The target was the toxin CcdB from Xanthomonadaceae.

Target sequence: MSQFCVYANADPASRRAVPCWLNVQSDLIDTVESRVVVPLLPPEQAGPLLTRLMPALPVAGETMVMDTAQITSVPMQMLGPQVANLSSERLLIIEALDFLTHGI

Starting nanobody, numbered sequentially along the chain: QVQLVESGGGMVQPGGSLRLSCAASGFNLILYDMSWVRRAPGKGPEWVSTINSFGDSTSYADSVKGRFTISRDNAKNTLYLQMNSLKPEDTALYYCARLSFFGDKYIYDHWGQGTQVTVSS

In silico complex, binder last:
């Protein structure tokens, strides 16, 4: 599981609401059986929230919204197949995380 | 752009079989539950079958249970409907449809153009 890669949600219970997870955890940090992730939502669910906190990201030809305030830790089993690599969007992702944690 | 393109329809005698395909593009199929819905002449849409995004749960309308099998190949981005023991009442335009969870509702947000299945008496 690589940082800034997107994985299908393998949990049947939450998969409909959260189609996939963005891994935001550094590759240098191994928490063994878990990863820190942010849900990616279909654009229809995004609403009128601030784009700095909730940036739009390209996932396999479709736009998804990073739901940064719902950042969480998930077991490795909840990370399905990789569906995108968003390393080219790292600055946008980092800005959303910085905004969440520092307000600037 | 999201596209769904059905194929494999045609004319068949009662008791025959057909396999429908739905080719998806512009999105990754593994992220979505998918359904087959049909519309017979003069009738509204009728749900046929649903398969979840990973393919490990399926459901069927009572009218098709035991005869139809929904499947998906996520590596090929393709949905299938195997139709066996076809009856004249299965005559319809068959659509594949993408399911999306929107708020607290589970809705169809994209449809294909449909493929015609005709079971001649």
């Amino acid at each position: 599981m690589s940082q800034f890669c997107v994985y299908a949600n393998a949990d049947p219970a939450s998969r409909r609401a959260v189609p996939c997870w963005l891994n935001v955890q550094s590759d240098l940090i191994d928490t063994v059986e878990s990863r820190v992730v942010v849900p990616l939502l279909p654009p229809e669910q995004a609403g009128p929230l601030l784009t700095r906190l909730m940036p739009a990201l390209p996932v396999a030809g479709e736009t998804m919204v990073m739901d940064t305030a719902q950042i969480t830790s998930v077991p490795m089993q909840m990370l399905g197949p990789q569906v995108a690599n968003l390393s080219s969007e790292r600055l946008l992702i980092i800005e959303a995380l910085d905004f969440l944690t520092h307000g600037i | 752009q999201v596209q769904l393109v059905e194929s494999g329809g045609g004319m068949v005698q009662p008791g025959g079989s057909l396999r429908l395909s739905c080719a998806a593009s512009g999105f990754n199929l593994i992220l979505y539950d998918m359904s087959w819905v049909r519309r017979a002449p003069g009738k509204g849409p009728e749900w046929v079958s649903t398969i979840n995004s990973f393919g490990d749960s399926t459901s069927y309308a009572d009218s098709v249970k035991g005869r139809f099998t929904i499947s998906r190949d996520n590596a090929k981005n393709t949905l299938y409907l195997q139709m066996n023991s076809l009856k004249p009442e299965d005559t319809a335009l068959y659509y594949c449809a993408r399911l999306s969870f929107f708020g607290d509702k589970y809705i169809y947000d994209h449809w294909g153009q449909g493929t015609q299945v005709t079971v001649s008496s």

All structures and effects on binding described here are a model's predictions, presumably reasonable but not measured.

## Mutant 1: F101Y and Y106D

Two aromatic residues in the binder's CDR3 were changed together. F101 had rested against target R16 and A17, and Y106 against the same arginine. The pair was predicted to be harmful, and the starting design remained the current lead. The mutant could not be placed reliably on the target. Disturbed packing around target R16 was a plausible cause, though this comparison could not separate the two changes.

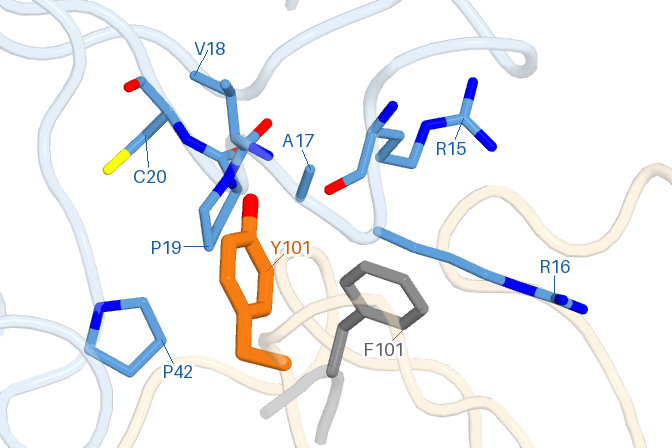
F101Y overlaid on the starting pose near target R16, A17 and P19, with the old side chain gray, the new one orange and target residues blue. Here and below, any dashes link polar atoms that lie close in one sampled model; some don't hold up in repeat predictions, and the text doesn't count them.

## Mutant 2: G103S

G103S added a small side chain at a CDR3 position with no persistent target contact. It was predicted to be harmless but no improvement, and was not kept. Serine found no steady partner either, and a new hydrogen bond from binder Y106 to target R16 brought no evident benefit.

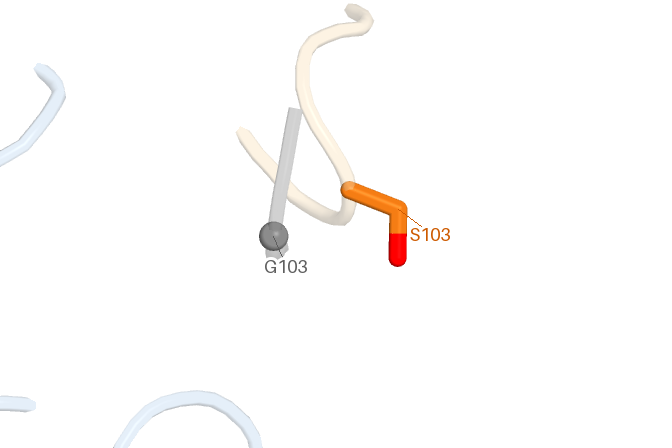
G103S, with no target residue near enough to be drawn.

## Mutant 3: Y106D

Y106D was next made alone, removing the ring that lay against target R16. The predicted effect was very harmful, and no dependable binding pose emerged. Although aspartate can pair with arginine, its short side chain apparently could not replace the broad face of tyrosine. This change alone could have accounted for the setback in mutant 1.

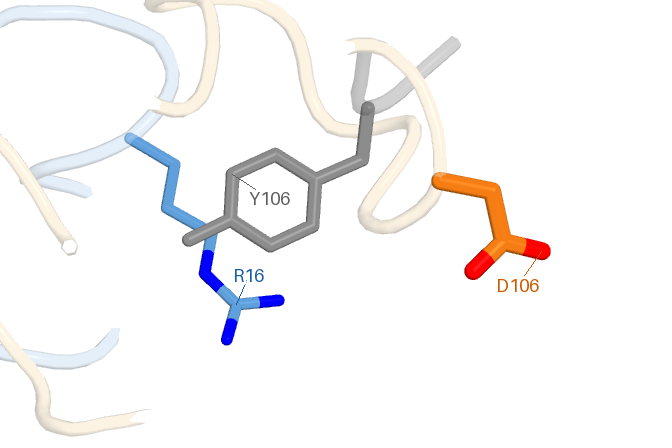
Y106D overlaid on the starting pose beside target R16.

## Mutant 4: G26S

In CDR1, serine replaced G26, which only grazed target A60, G61 and E62. The change was predicted to be neutral, so the current lead stood. Serine made the same glancing contacts, as might be expected at the rim of an interface.

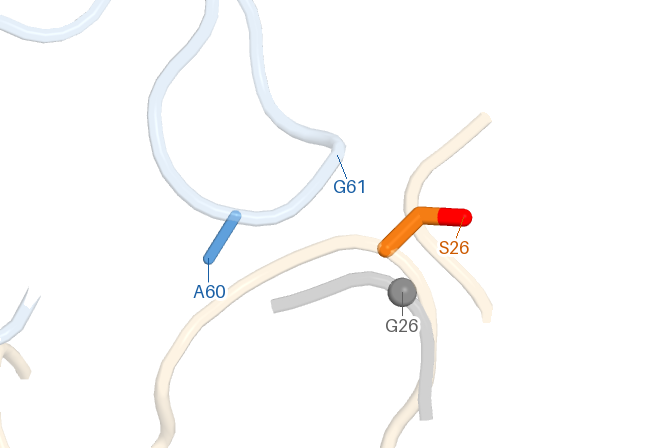
G26S beside target A60 and G61.

## Mutant 5: S53I

S53 in CDR2 had formed a hydrogen bond with target R15. Replacing it with isoleucine was predicted to be severely harmful, leaving the binder's position uncertain. Isoleucine has no hydroxyl, and its branched bulk may have crowded a site better suited to a small residue.

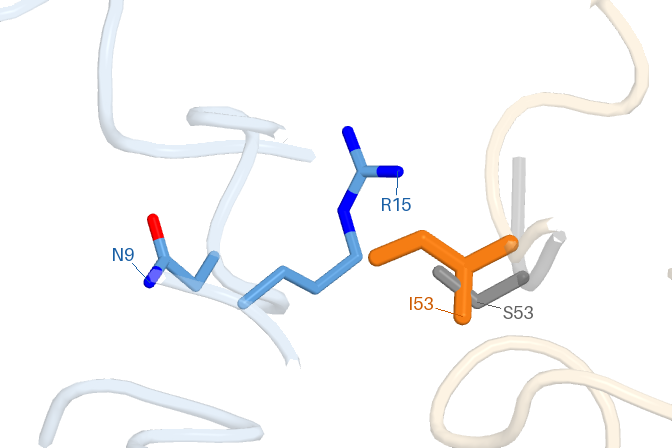
S53I overlaid on the starting pose near target N9 and R15.

## Mutant 6: D56E

D56E lengthened an acidic CDR2 side chain that had only just reached target R15. This was predicted to be helpful, and the mutant became the current lead. E56 formed a salt bridge with that arginine, probably because the extra methylene brought its carboxylate within range.

Other contacts gave way. Binder S53 lost its hydrogen bond to target R15, while target R16 lost its salt bridge with binder D33 and its packing with binder Y106. A well-placed charge pair seemed to outweigh these losses.

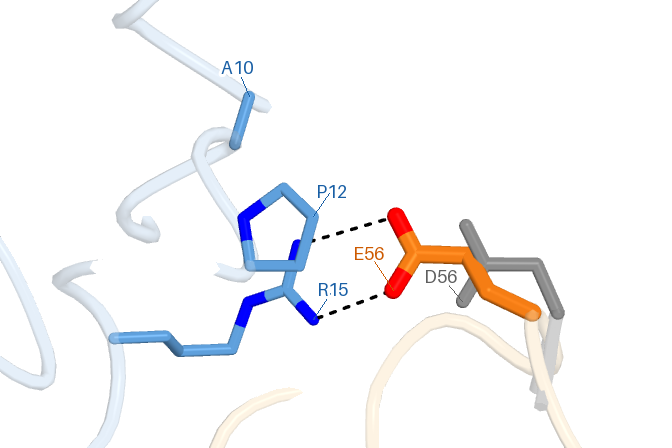
D56E near target A10, P12 and R15.

## Mutant 7: E56Q and F101L

E56Q neutralized the binder's partner for target R15, and F101L removed a ring that lay against target R16. Together they were predicted to be very harmful, and the model gave no trustworthy complex. Glutamine cannot form a salt bridge and leucine offers arginine no aromatic face, so either change could have been responsible.

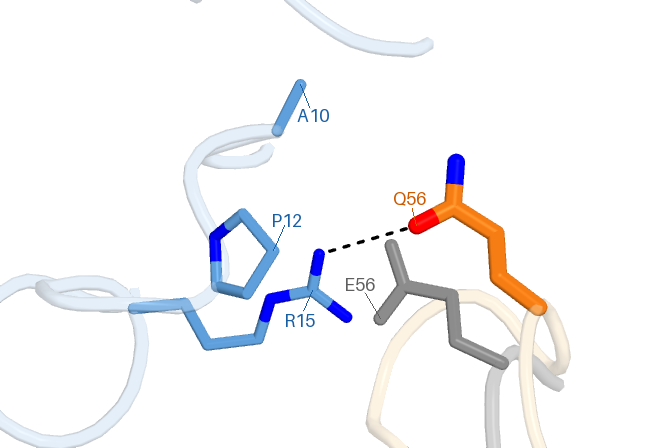
E56Q near target A10, P12 and R15.

## Mutant 8: D104N

D104 in CDR3, which had a backbone hydrogen bond with target R16, became asparagine. Predicted to be harmless but without benefit, the change was not carried forward. N104 had no lasting contact with the target, suggesting that neither the bond nor the negative charge contributed much.

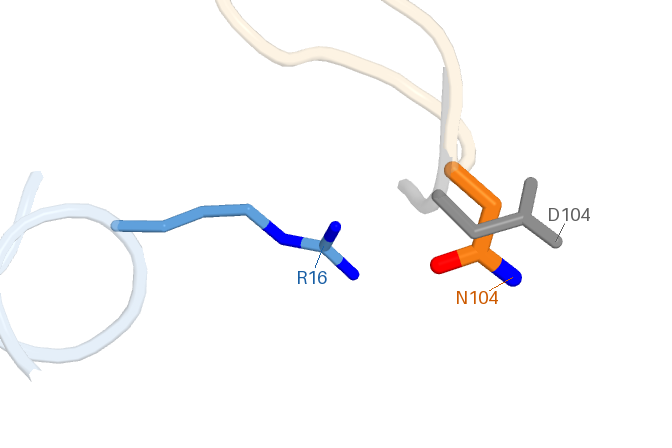
D104N beside target R16.

## Mutant 9: L31G and D104Q

L31G deleted a CDR1 side chain that touched target A8, while D104Q altered the residue with the backbone bond to target R16. The combination was predicted to be highly harmful, with no well-defined pose. Since position 104 had tolerated an amide, suspicion fell on the lost leucine packing and the flexibility of glycine, although neither change was tested alone.

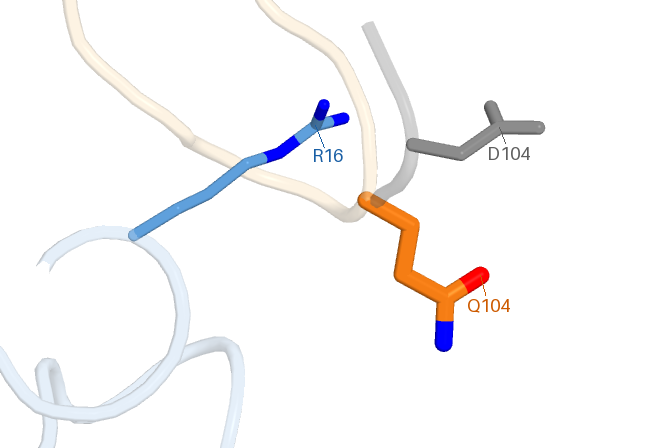
D104Q overlaid on the current lead's pose beside target R16.

## Mutant 10: Y32L

Y32 in CDR1 had donated a hydrogen bond to target E62. Leucine in its place was predicted to be very harmful, and the binder could no longer be positioned with confidence. The missing hydroxyl was a likely reason, though the loss of the ring may also have mattered.

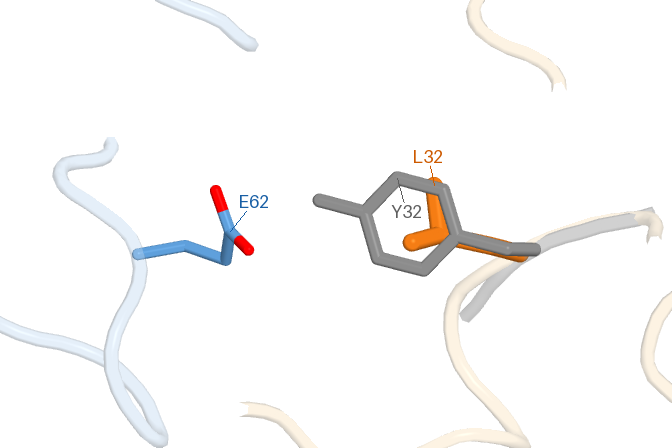
Y32L beside target E62.

## Mutant 11: N28A

N28A trimmed a polar CDR1 side chain that sat against target V83. The change was predicted to be helpful and joined D56E in the current lead. Alanine touched the same valine, so the contacts alone did not explain the gain. A methyl group may simply have suited this nonpolar neighbor better than an amide, which is costly to shield from water.

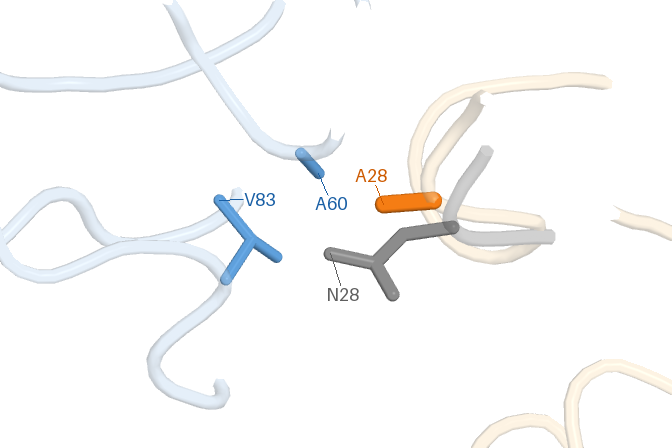
N28A near target A60 and V83.

## Mutant 12: L31W and S100G

Binder L31, now nestled against target A8 and C20, was enlarged to tryptophan. In CDR3, S100, which brushed target E44, became glycine. These changes were predicted to be strongly harmful and yielded no reliable complex. Tryptophan may have been too large for the leucine's site, but a loosening of CDR3 by glycine could not be excluded.

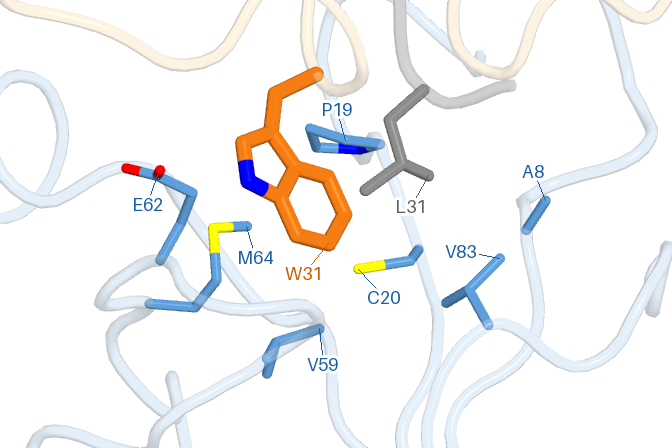
L31W among target residues including A8, P19, C20 and V83.

## Mutant 13: L31R

L31R exchanged the leucine against target A8 and C20 for a long, charged residue. This change alone was predicted to be very harmful, again without a settled pose. Burying a charge in such nonpolar surroundings was probably costly. Together with the glycine and tryptophan double mutants, the result suggested a need for a medium-sized hydrophobic side chain.

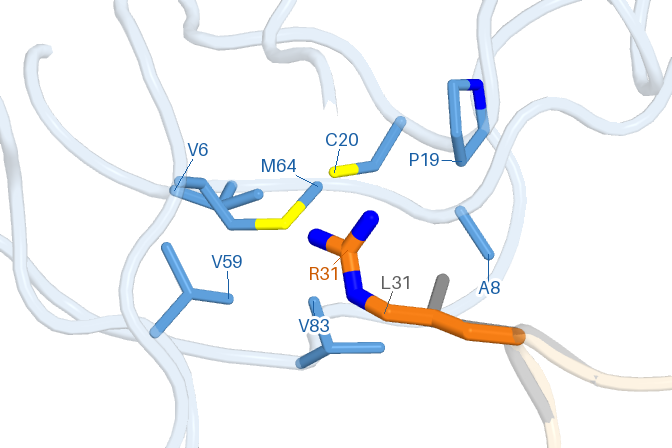
L31R overlaid on the current lead's pose near target A8, P19, C20 and V83.

## Mutant 14: G26Y

G26Y placed a large ring where the binder skimmed target A60, G61 and E62. It was predicted to make little difference, and glycine was retained. Like serine before it, tyrosine touched those residues only lightly. The position seemed to have room to spare but little to grip.

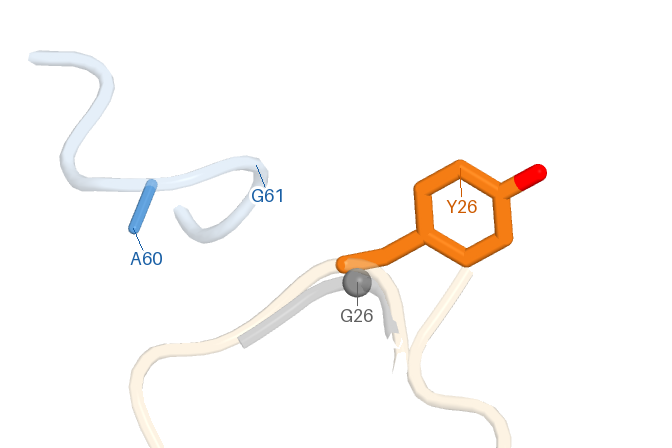
G26Y beside target A60 and G61.

## Mutant 15: F54L

F54 in CDR2 had packed against target A8, N9, A10, R15 and P81. Changing it to leucine was predicted to be very harmful. Of those partners, L54 kept only R15, and the effects spread across the interface. Binder A28, L31 and F102 lost their packing with target V83, A8 and E44, respectively.

Binder I30 and L31 gained contact with target V83, and binder G103 gained a backbone hydrogen bond to target R16, but these did not compensate. The broad phenyl ring probably seated the binder in a way that leucine, although also hydrophobic, could not.

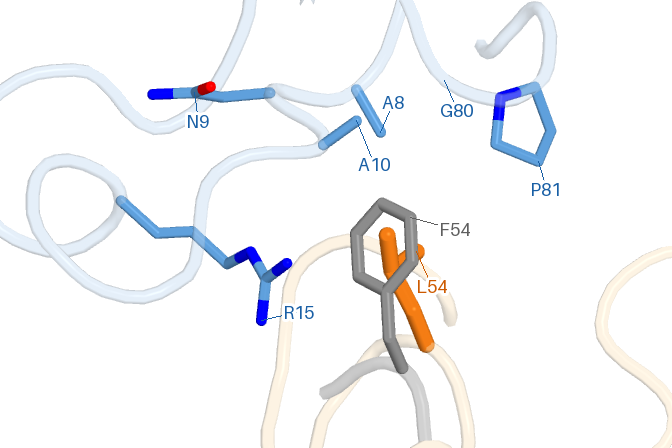
F54L among target A8, N9, A10, R15, G80 and P81.

## Mutant 16: S100R and F101W

Two neighbors in CDR3 were enlarged: S100, in faint contact with target E44, and F101, which lay against target R16. The pair was predicted to be helpful, and both changes entered the current lead. R100 formed a salt bridge with target E44, W101 maintained the packing on target R16, and binder G103 gained a backbone hydrogen bond to that arginine.

The new charge pair offered one explanation, and the wider aromatic face of tryptophan another. Because the changes came together, neither could be given the credit.

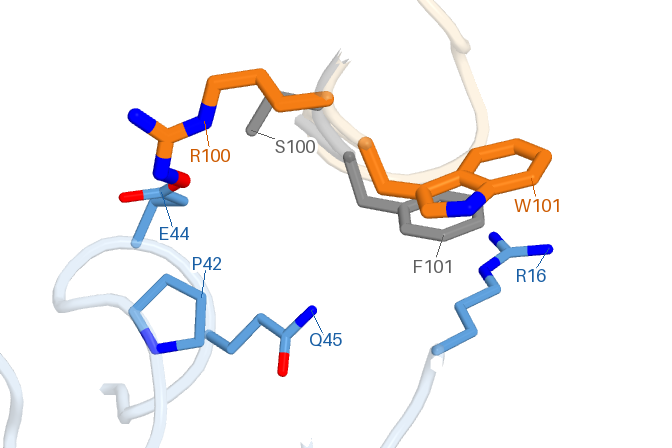
S100R and F101W near target R16, P42, E44 and Q45.

## Mutant 17: E56V

E56V replaced the glutamate paired with target R15 by a short, nonpolar residue. The effect was predicted to be severely harmful. Valine made no sustained contact with the target. Considered alongside aspartate, which had the charge, and the glutamine double mutant, which had the length, this suggested that position 56 needed both.

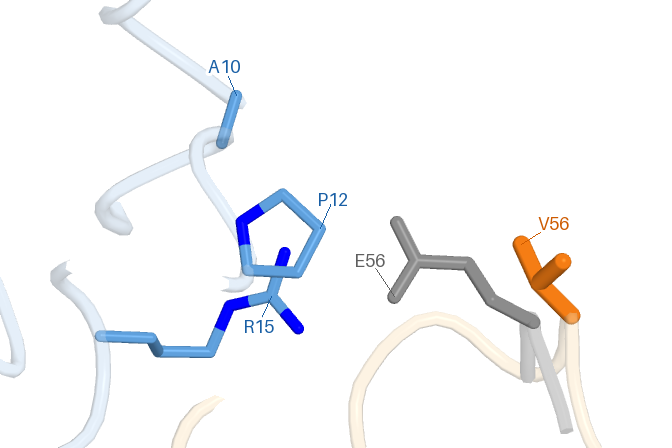
E56V near target A10, P12 and R15.

## Mutant 18: S53D

Binder S53, by now only in marginal contact with target R15, was changed to aspartate. This was predicted to be harmful, and serine stayed. D53 nevertheless packed against that arginine and formed a salt bridge with it, so the contacts did not account for the result. With binder E56 already engaging the same residue, a second carboxylate may have cost more in repulsion and lost hydration than it returned.

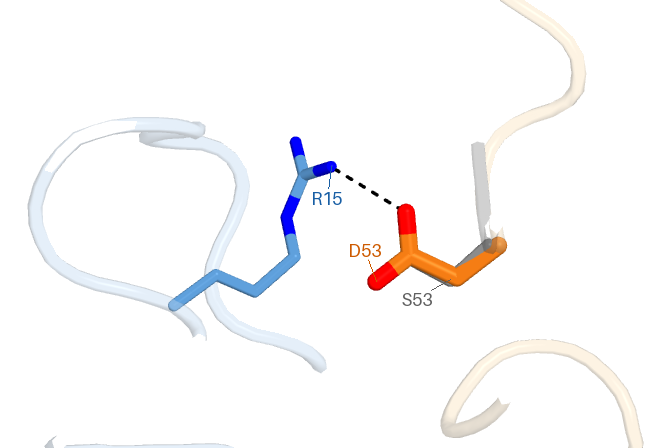
S53D beside target R15.

## The final design and the target's preferences

The best design overall was mutant 16, which carried N28A, D56E, S100R and F101W. It was predicted to be a far better binder than the starting nanobody, and its interface was modelled with confidence.

Final sequence: QVQLVESGGGMVQPGGSLRLSCAASGFALILYDMSWVRRAPGKGPEWVSTINSFGESTSYADSVKGRFTISRDNAKNTLYLQMNSLKPEDTALYYCARLRWFGDKYIYDHWGQGTQVTVSS

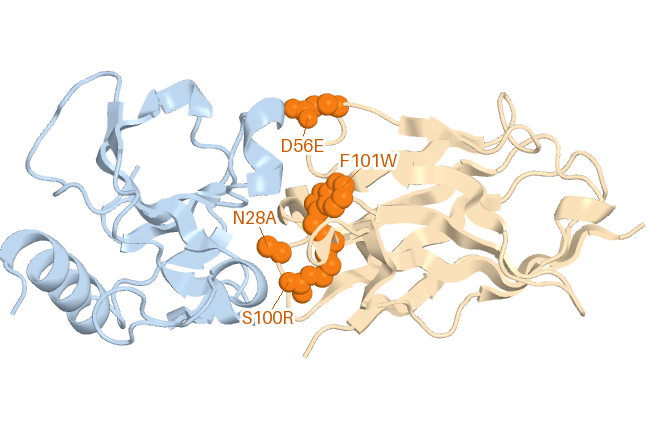
The whole final complex, with the target pale blue, the binder pale orange and the side chains that differ from the start shown as orange spheres.

The predictions favored a binder that combined closely fitted nonpolar packing with charges long enough to reach their partners. The packing depended on phenylalanine at binder position 54, spread across target A8 to A10, R15, G80 and P81, and on leucine at 31, against target A8. Nearby, alanine was preferred to asparagine at binder position 28, facing target V83.

Among the polar contacts, the predictions favored glutamate at binder position 56 for target R15 and tyrosine at 32 for target E62, which also paired with the unvaried binder R98. Arginine at 100 and tryptophan at 101 were favored as a pair, facing target E44 and R16. Binder positions 26, 103 and 104 tolerated the single changes tried but gained nothing from them.

The changes to avoid, according to the predictions, were leucine in place of the rings at 32 and 54, a short or uncharged residue at 56, and a positive charge or probably any large shift in size at 31. Aspartate at 106 was disfavored in the starting design, and serine at 53 was preferred to both isoleucine and aspartate, even though aspartate added a salt bridge.